# Designing a minibinder for an excisionase-family protein

The target is an excisionase-family DNA binding domain-containing protein from Hyphomicrobiales.

Target sequence: MDSAVRDALIKDLTVSVETAGKAFGIGRNAAYAACANLQIPSVRIGGRIVVPTAPLRKMLGIDVGAQ

Starting binder sequence: SKISETNLRIYIEIAEDYLEENPGAKPEDGLRFVKRVFFAAYFHDDGDGDDEDDDDDEAALLAAMDEDALEEYEELLEYVREFLEEYEARKAAS

This is the structural model for those sequences.
């Protein structure tokens, strides 16, 4: 995983669908499809899809709270 | 209702996970975290808006939101508060 993507997942409360896709190693269209079928947890607001980072960290094993 | 079931499930999961990952946290801390995620999503903030003074910032953030978003926010708070009260009751009972 790109260090910039990992930093975003740690530092930011939300990321774009494209950034979430990079974290899973999938392309833009696949990431949007995964959000649509709820495989990537995402919220819809103002006509946009935005991905909260807290559940992404849990899915990717980045969460240090698992200790 | 203004909040979708899909969005609500995500915010509820965020609140629950917060309390699980922060055992000393109180329900109001989980609610505060959900509020921060909601505002980050609405304004699409990529982390530059790391605001430490939530009370003053909340009033300004709410003033910048349209009516539909405000109704969604109010419904979100009602459901999340109810969930957190039930979560604490279940935790105490187990």
């Amino acid at each position: 995983m790109d260090s910039a993507v990992r930093d975003a997942l740690i530092k930011d409360l939300t990321v774009s669908v494209e950034t979430a896709g990079k974290a899973f190693g999938i392309g833009r269209n696949a990431a949007y499809a995964a959000c649509a079928n709820l495989q990537i947890p995402s919220v819809r607001i103002g006509g946009r899809i935005v991905v909260p980072t807290a559940p992404l960290r849990k899915m990717l094993g980045i969460d240090v709270g698992a200790q | 209702s203004k909040i979708s079931e899909t969005n609500l499930r995500i915010y509820i999961e965020i609140a629950e996970d917060y309390l699980e990952e922060n055992p000393g946290a109180k329900p109001e801390d989980g609610l505060r975290f959900v509020k921060r995620v909601f505002f980050a999503a609405y304004f699409h903030d990529d982390g530059d808006g790391d605001d430490e003074d939530d009370d003053d910032d909340e009033a300004a953030l709410l003033a910048a939101m349209d009516e539909d978003a405000l109704e969604e926010y109010e419904e979100l708070l009602e459901y999340v508060r109810e969930f957190l009260e039930e979560y604490e009751a279940r935790k105490a009972a187990s």

All structures and outcomes here are computed predictions, and none has been measured in an experiment.

## Design 1

Problem: Binder Ala41, in helix 2, rests against target Val50 and makes a backbone hydrogen bond to target Arg48. What is the expected effect on binding of mutating alanine 41 to methionine?

Solution: Probably much weaker binding, so the starting design remains the current lead. The variant has no reliable predicted placement, perhaps because methionine is too long to fit where the backbone comes this close to the target.

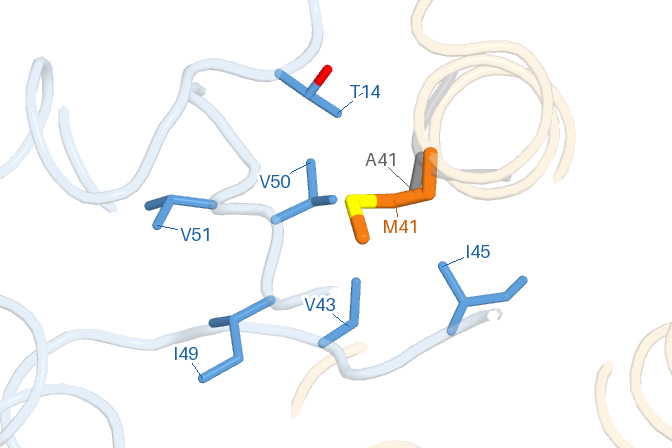
Alanine 41 (gray) to methionine (orange), overlaid on the earlier pose, with target residues including Val43, Ile45 and Val50 in blue. These views use one predicted model apiece and draw its polar contacts as dashes; the discussion ignores those that don't recur across predictions.

## Design 2

Problem: Binder Tyr42, in helix 2, lies against target Ile45 and forms a backbone hydrogen bond with target Arg48. Does changing tyrosine 42 to methionine lose or gain affinity?

Solution: It loses a great deal of predicted affinity and is dropped. No convincing complex emerges. Methionine has the same backbone, so the likely loss is the broad aromatic surface against target Ile45.

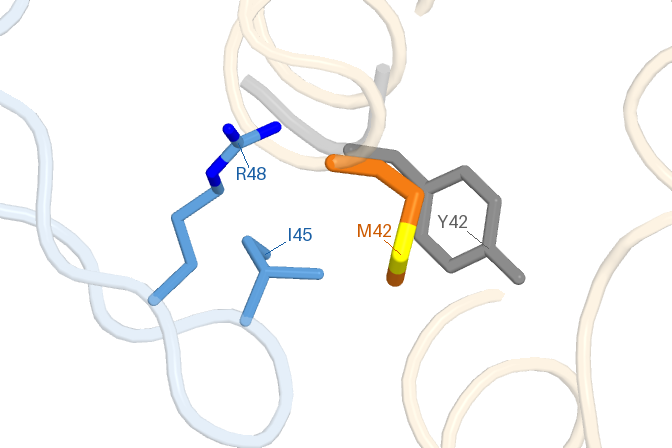
Tyrosine 42 to methionine, beside target Ile45 and Arg48.

## Design 3

Problem: In binder helix 1, Asn7 contacts target Val43 and hydrogen-bonds to the backbone of target Arg44, while binder Arg9 and Glu21 graze target Leu38 and Lys58, respectively. Up, down or flat: binding after asparagine 7 to histidine, arginine 9 to lysine and glutamate 21 to alanine?

Solution: Sharply down in the prediction, and the current lead stands. The binder's position becomes uncertain. Losing the asparagine's hydrogen bond is a plausible cause, but the three effects cannot be separated.

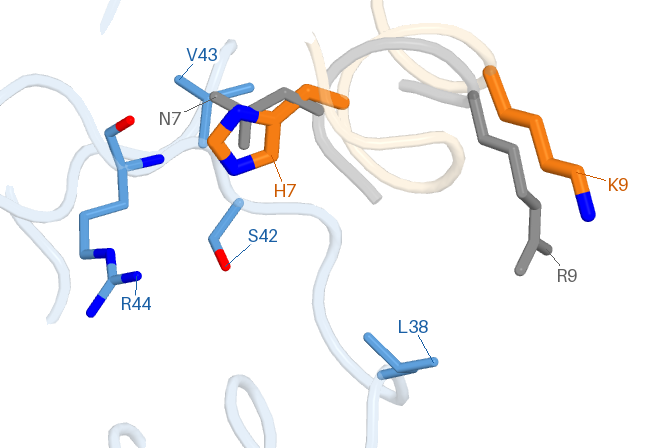
Asparagine 7 to histidine and arginine 9 to lysine, near target Leu38, Val43 and Arg44.

## Design 4

Problem: Binder Phe38, in helix 2, brushes target Ile45, binder Tyr42 engages target Ile45 and Arg48, and binder Gly47, in a loop, just reaches target Asp12. What should we expect from phenylalanine 38 to methionine, tyrosine 42 to threonine and glycine 47 to asparagine?

Solution: Predicted binding is greatly diminished, and none is kept. There is no dependable pose to inspect, though removing two aromatic rings may leave target Ile45 poorly covered.

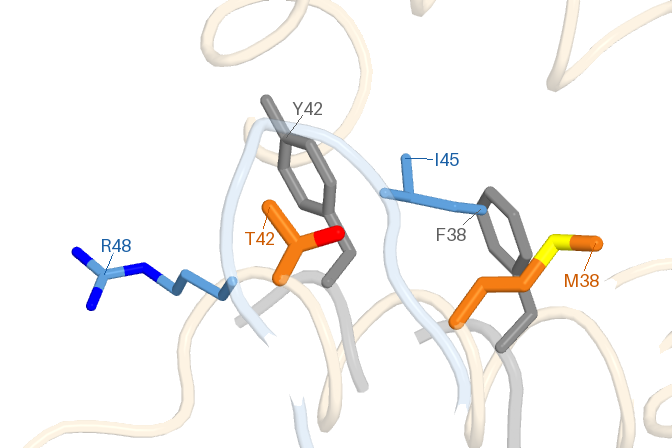
Tyrosine 42 to threonine and phenylalanine 38 to methionine, with target Ile45 and Arg48.

## Design 5

Problem: Binder Ile14, in helix 1, sits against target Pro52 and Pro55. Is affinity gained or lost on mutating isoleucine 14 to glycine?

Solution: Much of the modelled affinity is lost, so isoleucine stays. The variant cannot be placed with confidence. Glycine offers the prolines no side chain, and its flexibility may also loosen the helix.

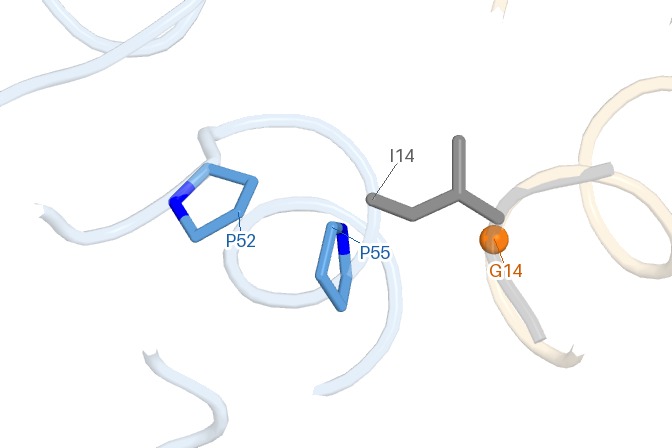
Isoleucine 14 to glycine, overlaid on the earlier pose beside target Pro52 and Pro55.

## Design 6

Problem: Binder Ala41 touches target Val50 and bonds through its backbone to target Arg48. Does binding rise, fall or stay flat after alanine 41 to proline?

Solution: It is predicted to stay roughly flat, and the current lead is retained. The pose changes, however, with binder Pro41 meeting target Ala33. Because this is a different arrangement, it does not show that proline suits the original site.

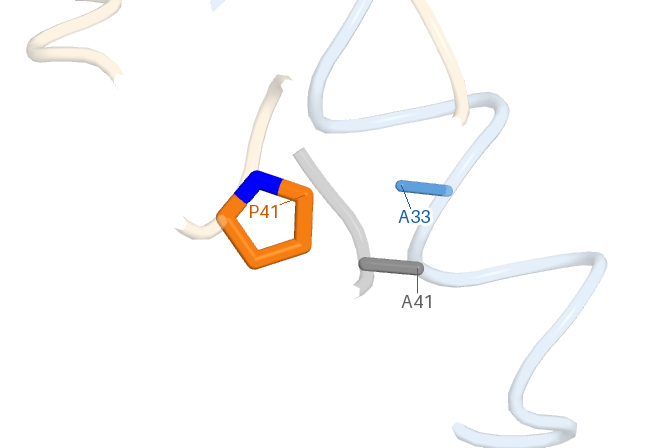
Alanine 41 to proline near target Ala33, with the earlier binder overlaid on the variant's pose.

## Design 7

Problem: Binder Asn7 contacts target Val43 and hydrogen-bonds to the backbone of target Arg44. What is the expected result of asparagine 7 to valine?

Solution: Probably far poorer binding, so the mutation is discarded. No clear binding mode is found. Valine's side chain cannot form hydrogen bonds, which suggests that the polar link to the target strand matters.

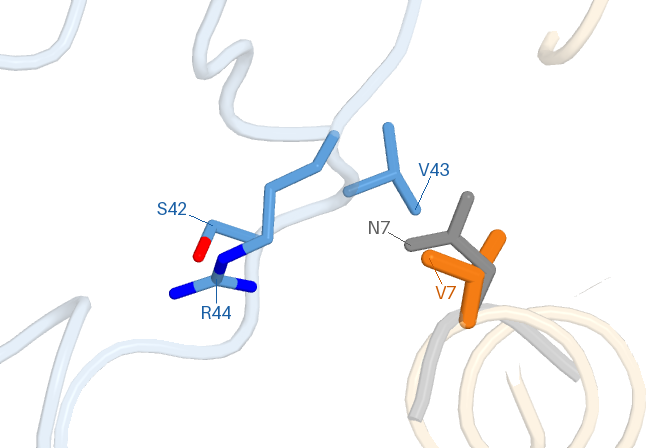
Asparagine 7 to valine, overlaid on the earlier pose with target Ser42, Val43 and Arg44.

## Design 8

Problem: Binder Phe33, in helix 2, contacts target Leu13 and Ala54, while the binder's loop residues Asp45 and Asp46 have no lasting target partners. Do phenylalanine 33 to glycine, aspartate 45 to leucine and aspartate 46 to lysine together gain or lose affinity?

Solution: They lose predicted affinity heavily and are set aside. The complex becomes uncertain. Replacing a large hydrophobic ring with glycine could cost both packing and helix stability, although the loop mutations may contribute.

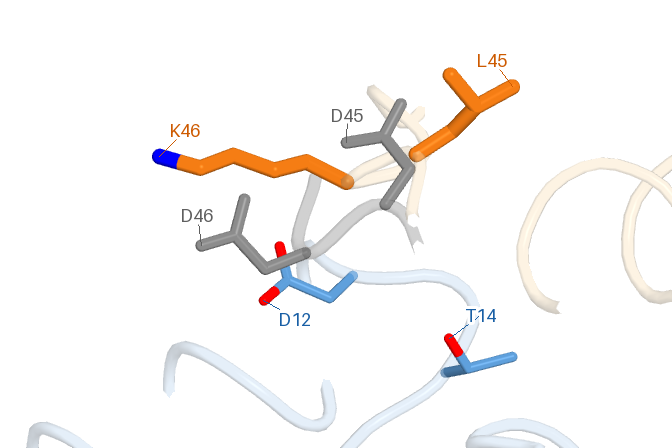
Aspartate 46 to lysine and aspartate 45 to leucine, near target Asp12 and Thr14.

## Design 9

Problem: Binder Glu21 skims target Lys58, binder Val37 in helix 2 meets target Pro52, and binder Tyr42 engages target Ile45 and Arg48. Up, down or flat after glutamate 21 to arginine, valine 37 to leucine and tyrosine 42 to valine?

Solution: Computed binding is far down, leaving the current lead in place. No trustworthy pose results. Charge repulsion near target Lys58, crowding by leucine and loss of the tyrosine ring are all possible causes.

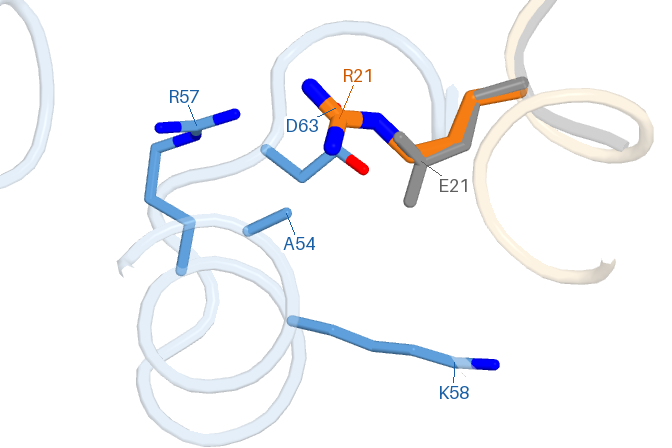
Glutamate 21 to arginine, overlaid on the earlier pose near target Arg57, Lys58 and Asp63.

## Design 10

Problem: Binder Tyr11, in helix 1, leans on target Val43. How is binding expected to respond to tyrosine 11 to phenylalanine?

Solution: It is predicted to improve, and this design becomes the current lead. Binder Phe11 reaches both Val43 and Ile45 of the target. Binder Tyr42 also picks up target Gly46, while binder Ala41 releases target Val50. Without its hydroxyl, the ring probably settles more easily on this hydrophobic strand.

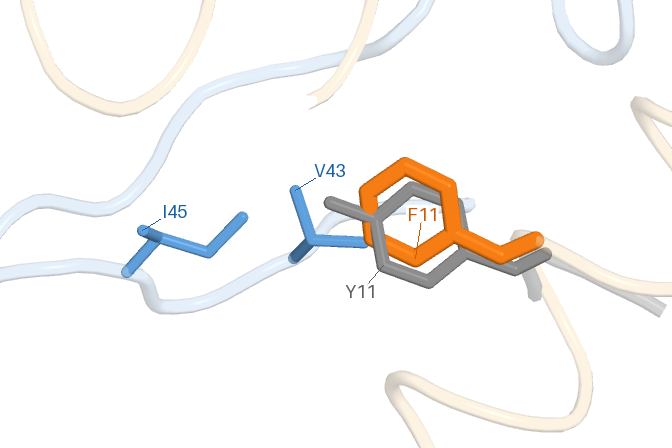
Tyrosine 11 to phenylalanine, with target Val43 and Ile45.

## Design 11

Problem: Binder His44, in a loop, touches target Val50. Does histidine 44 to glutamine gain or lose affinity relative to the current lead?

Solution: Neither: predicted affinity is about the same, and histidine stays. Glutamine contacts target Arg48 as well as Val50, so this position seems able to accept another polar side chain of similar size.

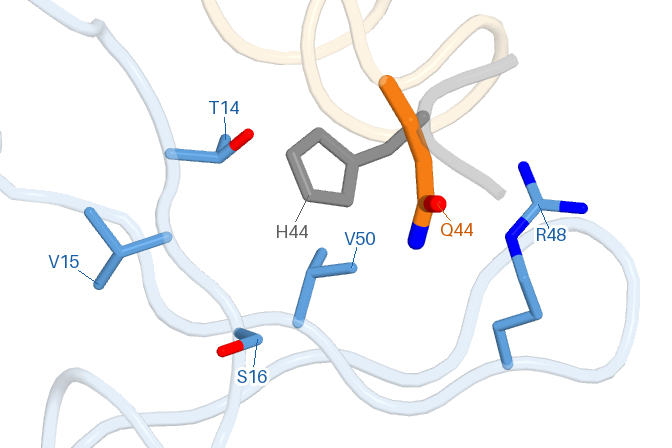
Histidine 44 to glutamine, near target Thr14, Arg48 and Val50.

## Design 12

Problem: Binder Phe11 spans target Val43 and Ile45. Is binding up, down or flat after phenylalanine 11 to leucine?

Solution: Steeply down in the prediction, so phenylalanine is kept. Leucine only grazes target Val43 and misses Ile45. Hydrophobicity alone appears insufficient without the reach and flat face of a ring.

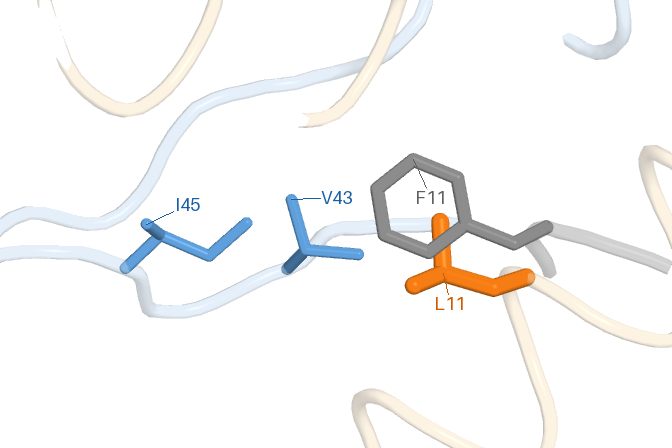
Phenylalanine 11 to leucine, beside target Val43 and Ile45.

## Design 13

Problem: Binder Asn7 engages target Val43 and Arg44, binder Ile10 in helix 1 contacts target Pro41 and Val43, and binder Tyr42 meets target Ile45, Gly46 and Arg48. What is the likely outcome of asparagine 7 to aspartate, isoleucine 10 to alanine and tyrosine 42 to asparagine?

Solution: Much weaker binding is expected, and the current lead holds. The binder finds no well-defined position. Two hydrophobic contacts and a hydrogen bond may suffer at once, so no single mutation can be blamed.

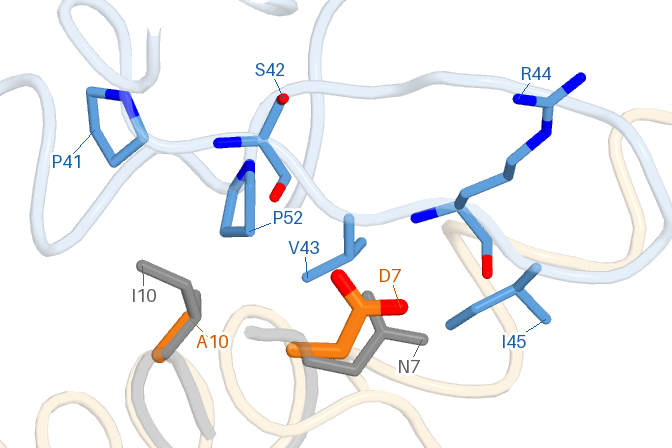
Asparagine 7 to aspartate and isoleucine 10 to alanine, overlaid on the earlier pose near target Pro41, Val43 and Arg44.

## Design 14

Problem: In the current lead, binder Phe38 presses against target Ile45. Does phenylalanine 38 to methionine, on its own, lose or gain affinity?

Solution: It loses predicted affinity and is not adopted. Methionine makes no persistent target contact. Binder Phe11 loses target Ile45 and binder Tyr42 loses target Gly46, although binder Thr6 gains target Leu38. The Phe38 ring may help position its aromatic neighbors.

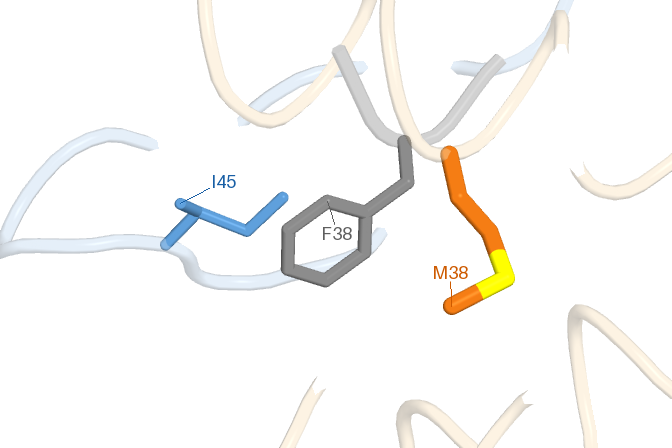
Phenylalanine 38 to methionine, with target Ile45.

## Design 15

Problem: Binder Asp17, in helix 1, lies against target Lys58 and forms a salt bridge with it. Up, down or flat: binding after aspartate 17 to valine?

Solution: Up, as modelled, making this the current lead. Valine contacts target Ala54 and Lys58, and binder Glu20 takes over the salt bridge. Binder Ile10 and Glu13 gain target Pro52 and Pro55, respectively. The benefit probably comes from adding nonpolar packing while the lysine still has a charged partner.

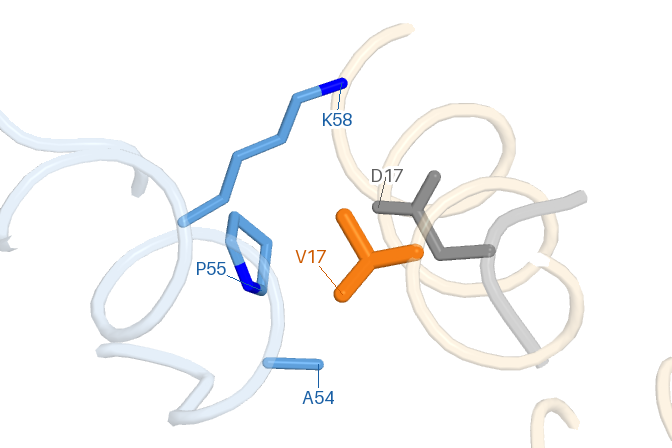
Aspartate 17 to valine, near target Ala54, Pro55 and Lys58.

## Design 16

Problem: Binder Ile10 contacts target Pro41, Val43 and Pro52, and binder Ile14 contacts target Pro52 and Pro55. Binder Glu85, in helix 4, has no consistent target partner. What is expected from isoleucine 10 to valine, isoleucine 14 to serine and glutamate 85 to alanine?

Solution: Predicted binding improves, and all three enter the current lead. Binder Val10 keeps the isoleucine's partners and adds target Ser42, binder Ser14 retains only target Pro55, and binder Ala85 stays off the interface. Binder Phe33 and Val37 regain target Ala54 and Pro52, respectively, while binder Tyr42 loses target Gly46. Smaller side chains may let the helices sit closer, but no mutation can be credited alone.

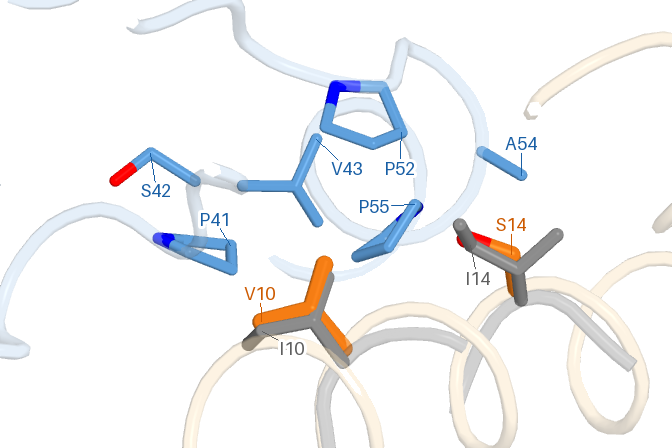
Isoleucine 10 to valine and isoleucine 14 to serine, near target Pro41, Ser42, Val43, Pro52 and Pro55.

## What does this target want from a binder?

Design 16 is the best overall, with far better predicted binding than the start. Its mutations leave the binder with Val10, Phe11, Ser14, Val17 and Ala85.

Final sequence: SKISETNLRVFIESAEVYLEENPGAKPEDGLRFVKRVFFAAYFHDDGDGDDEDDDDDEAALLAAMDEDALEEYEELLEYVREFLAEYEARKAAS

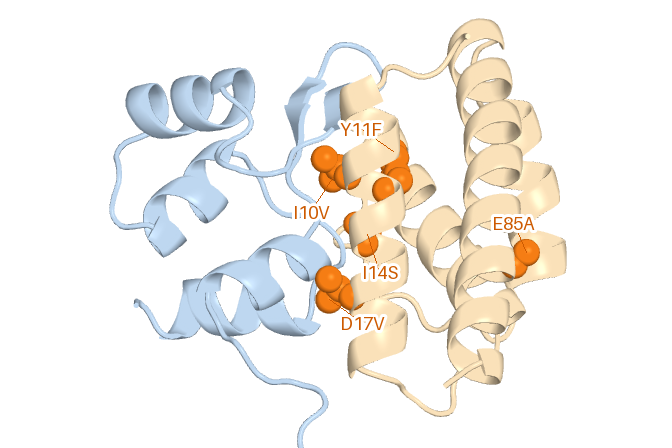
The final complex, with the target pale blue, the binder pale orange and side chains that differ from the start as orange spheres.

The predictions favor aromatic rings at binder positions 11, 38 and 42 over the target's hydrophobic Val43 and Ile45, with phenylalanine preferred at 11. Hydrogen bonds flank this patch, from binder Asn7 to the backbone of target Arg44 and from the backbone of binder Tyr42 to target Arg48. Nearby, binder position 44 accepts histidine or glutamine.

Along helix 1, they favor compact side chains: Val10 with Ser14, tested only in combination, facing the target's prolines, and Val17 against target Ala54 and Lys58. Binder Glu20 and Glu21 supply negative charge for target Lys58 and Arg57, respectively. From helix 2, binder Phe33, Val37 and Ala40 give nonpolar cover to the target's Leu13, Pro52 and Ala54.

The predictions argue against valine at binder position 7, glycine at 14, a long side chain like methionine at 41, and trading any of the three rings around target Ile45 for a flexible nonaromatic side chain.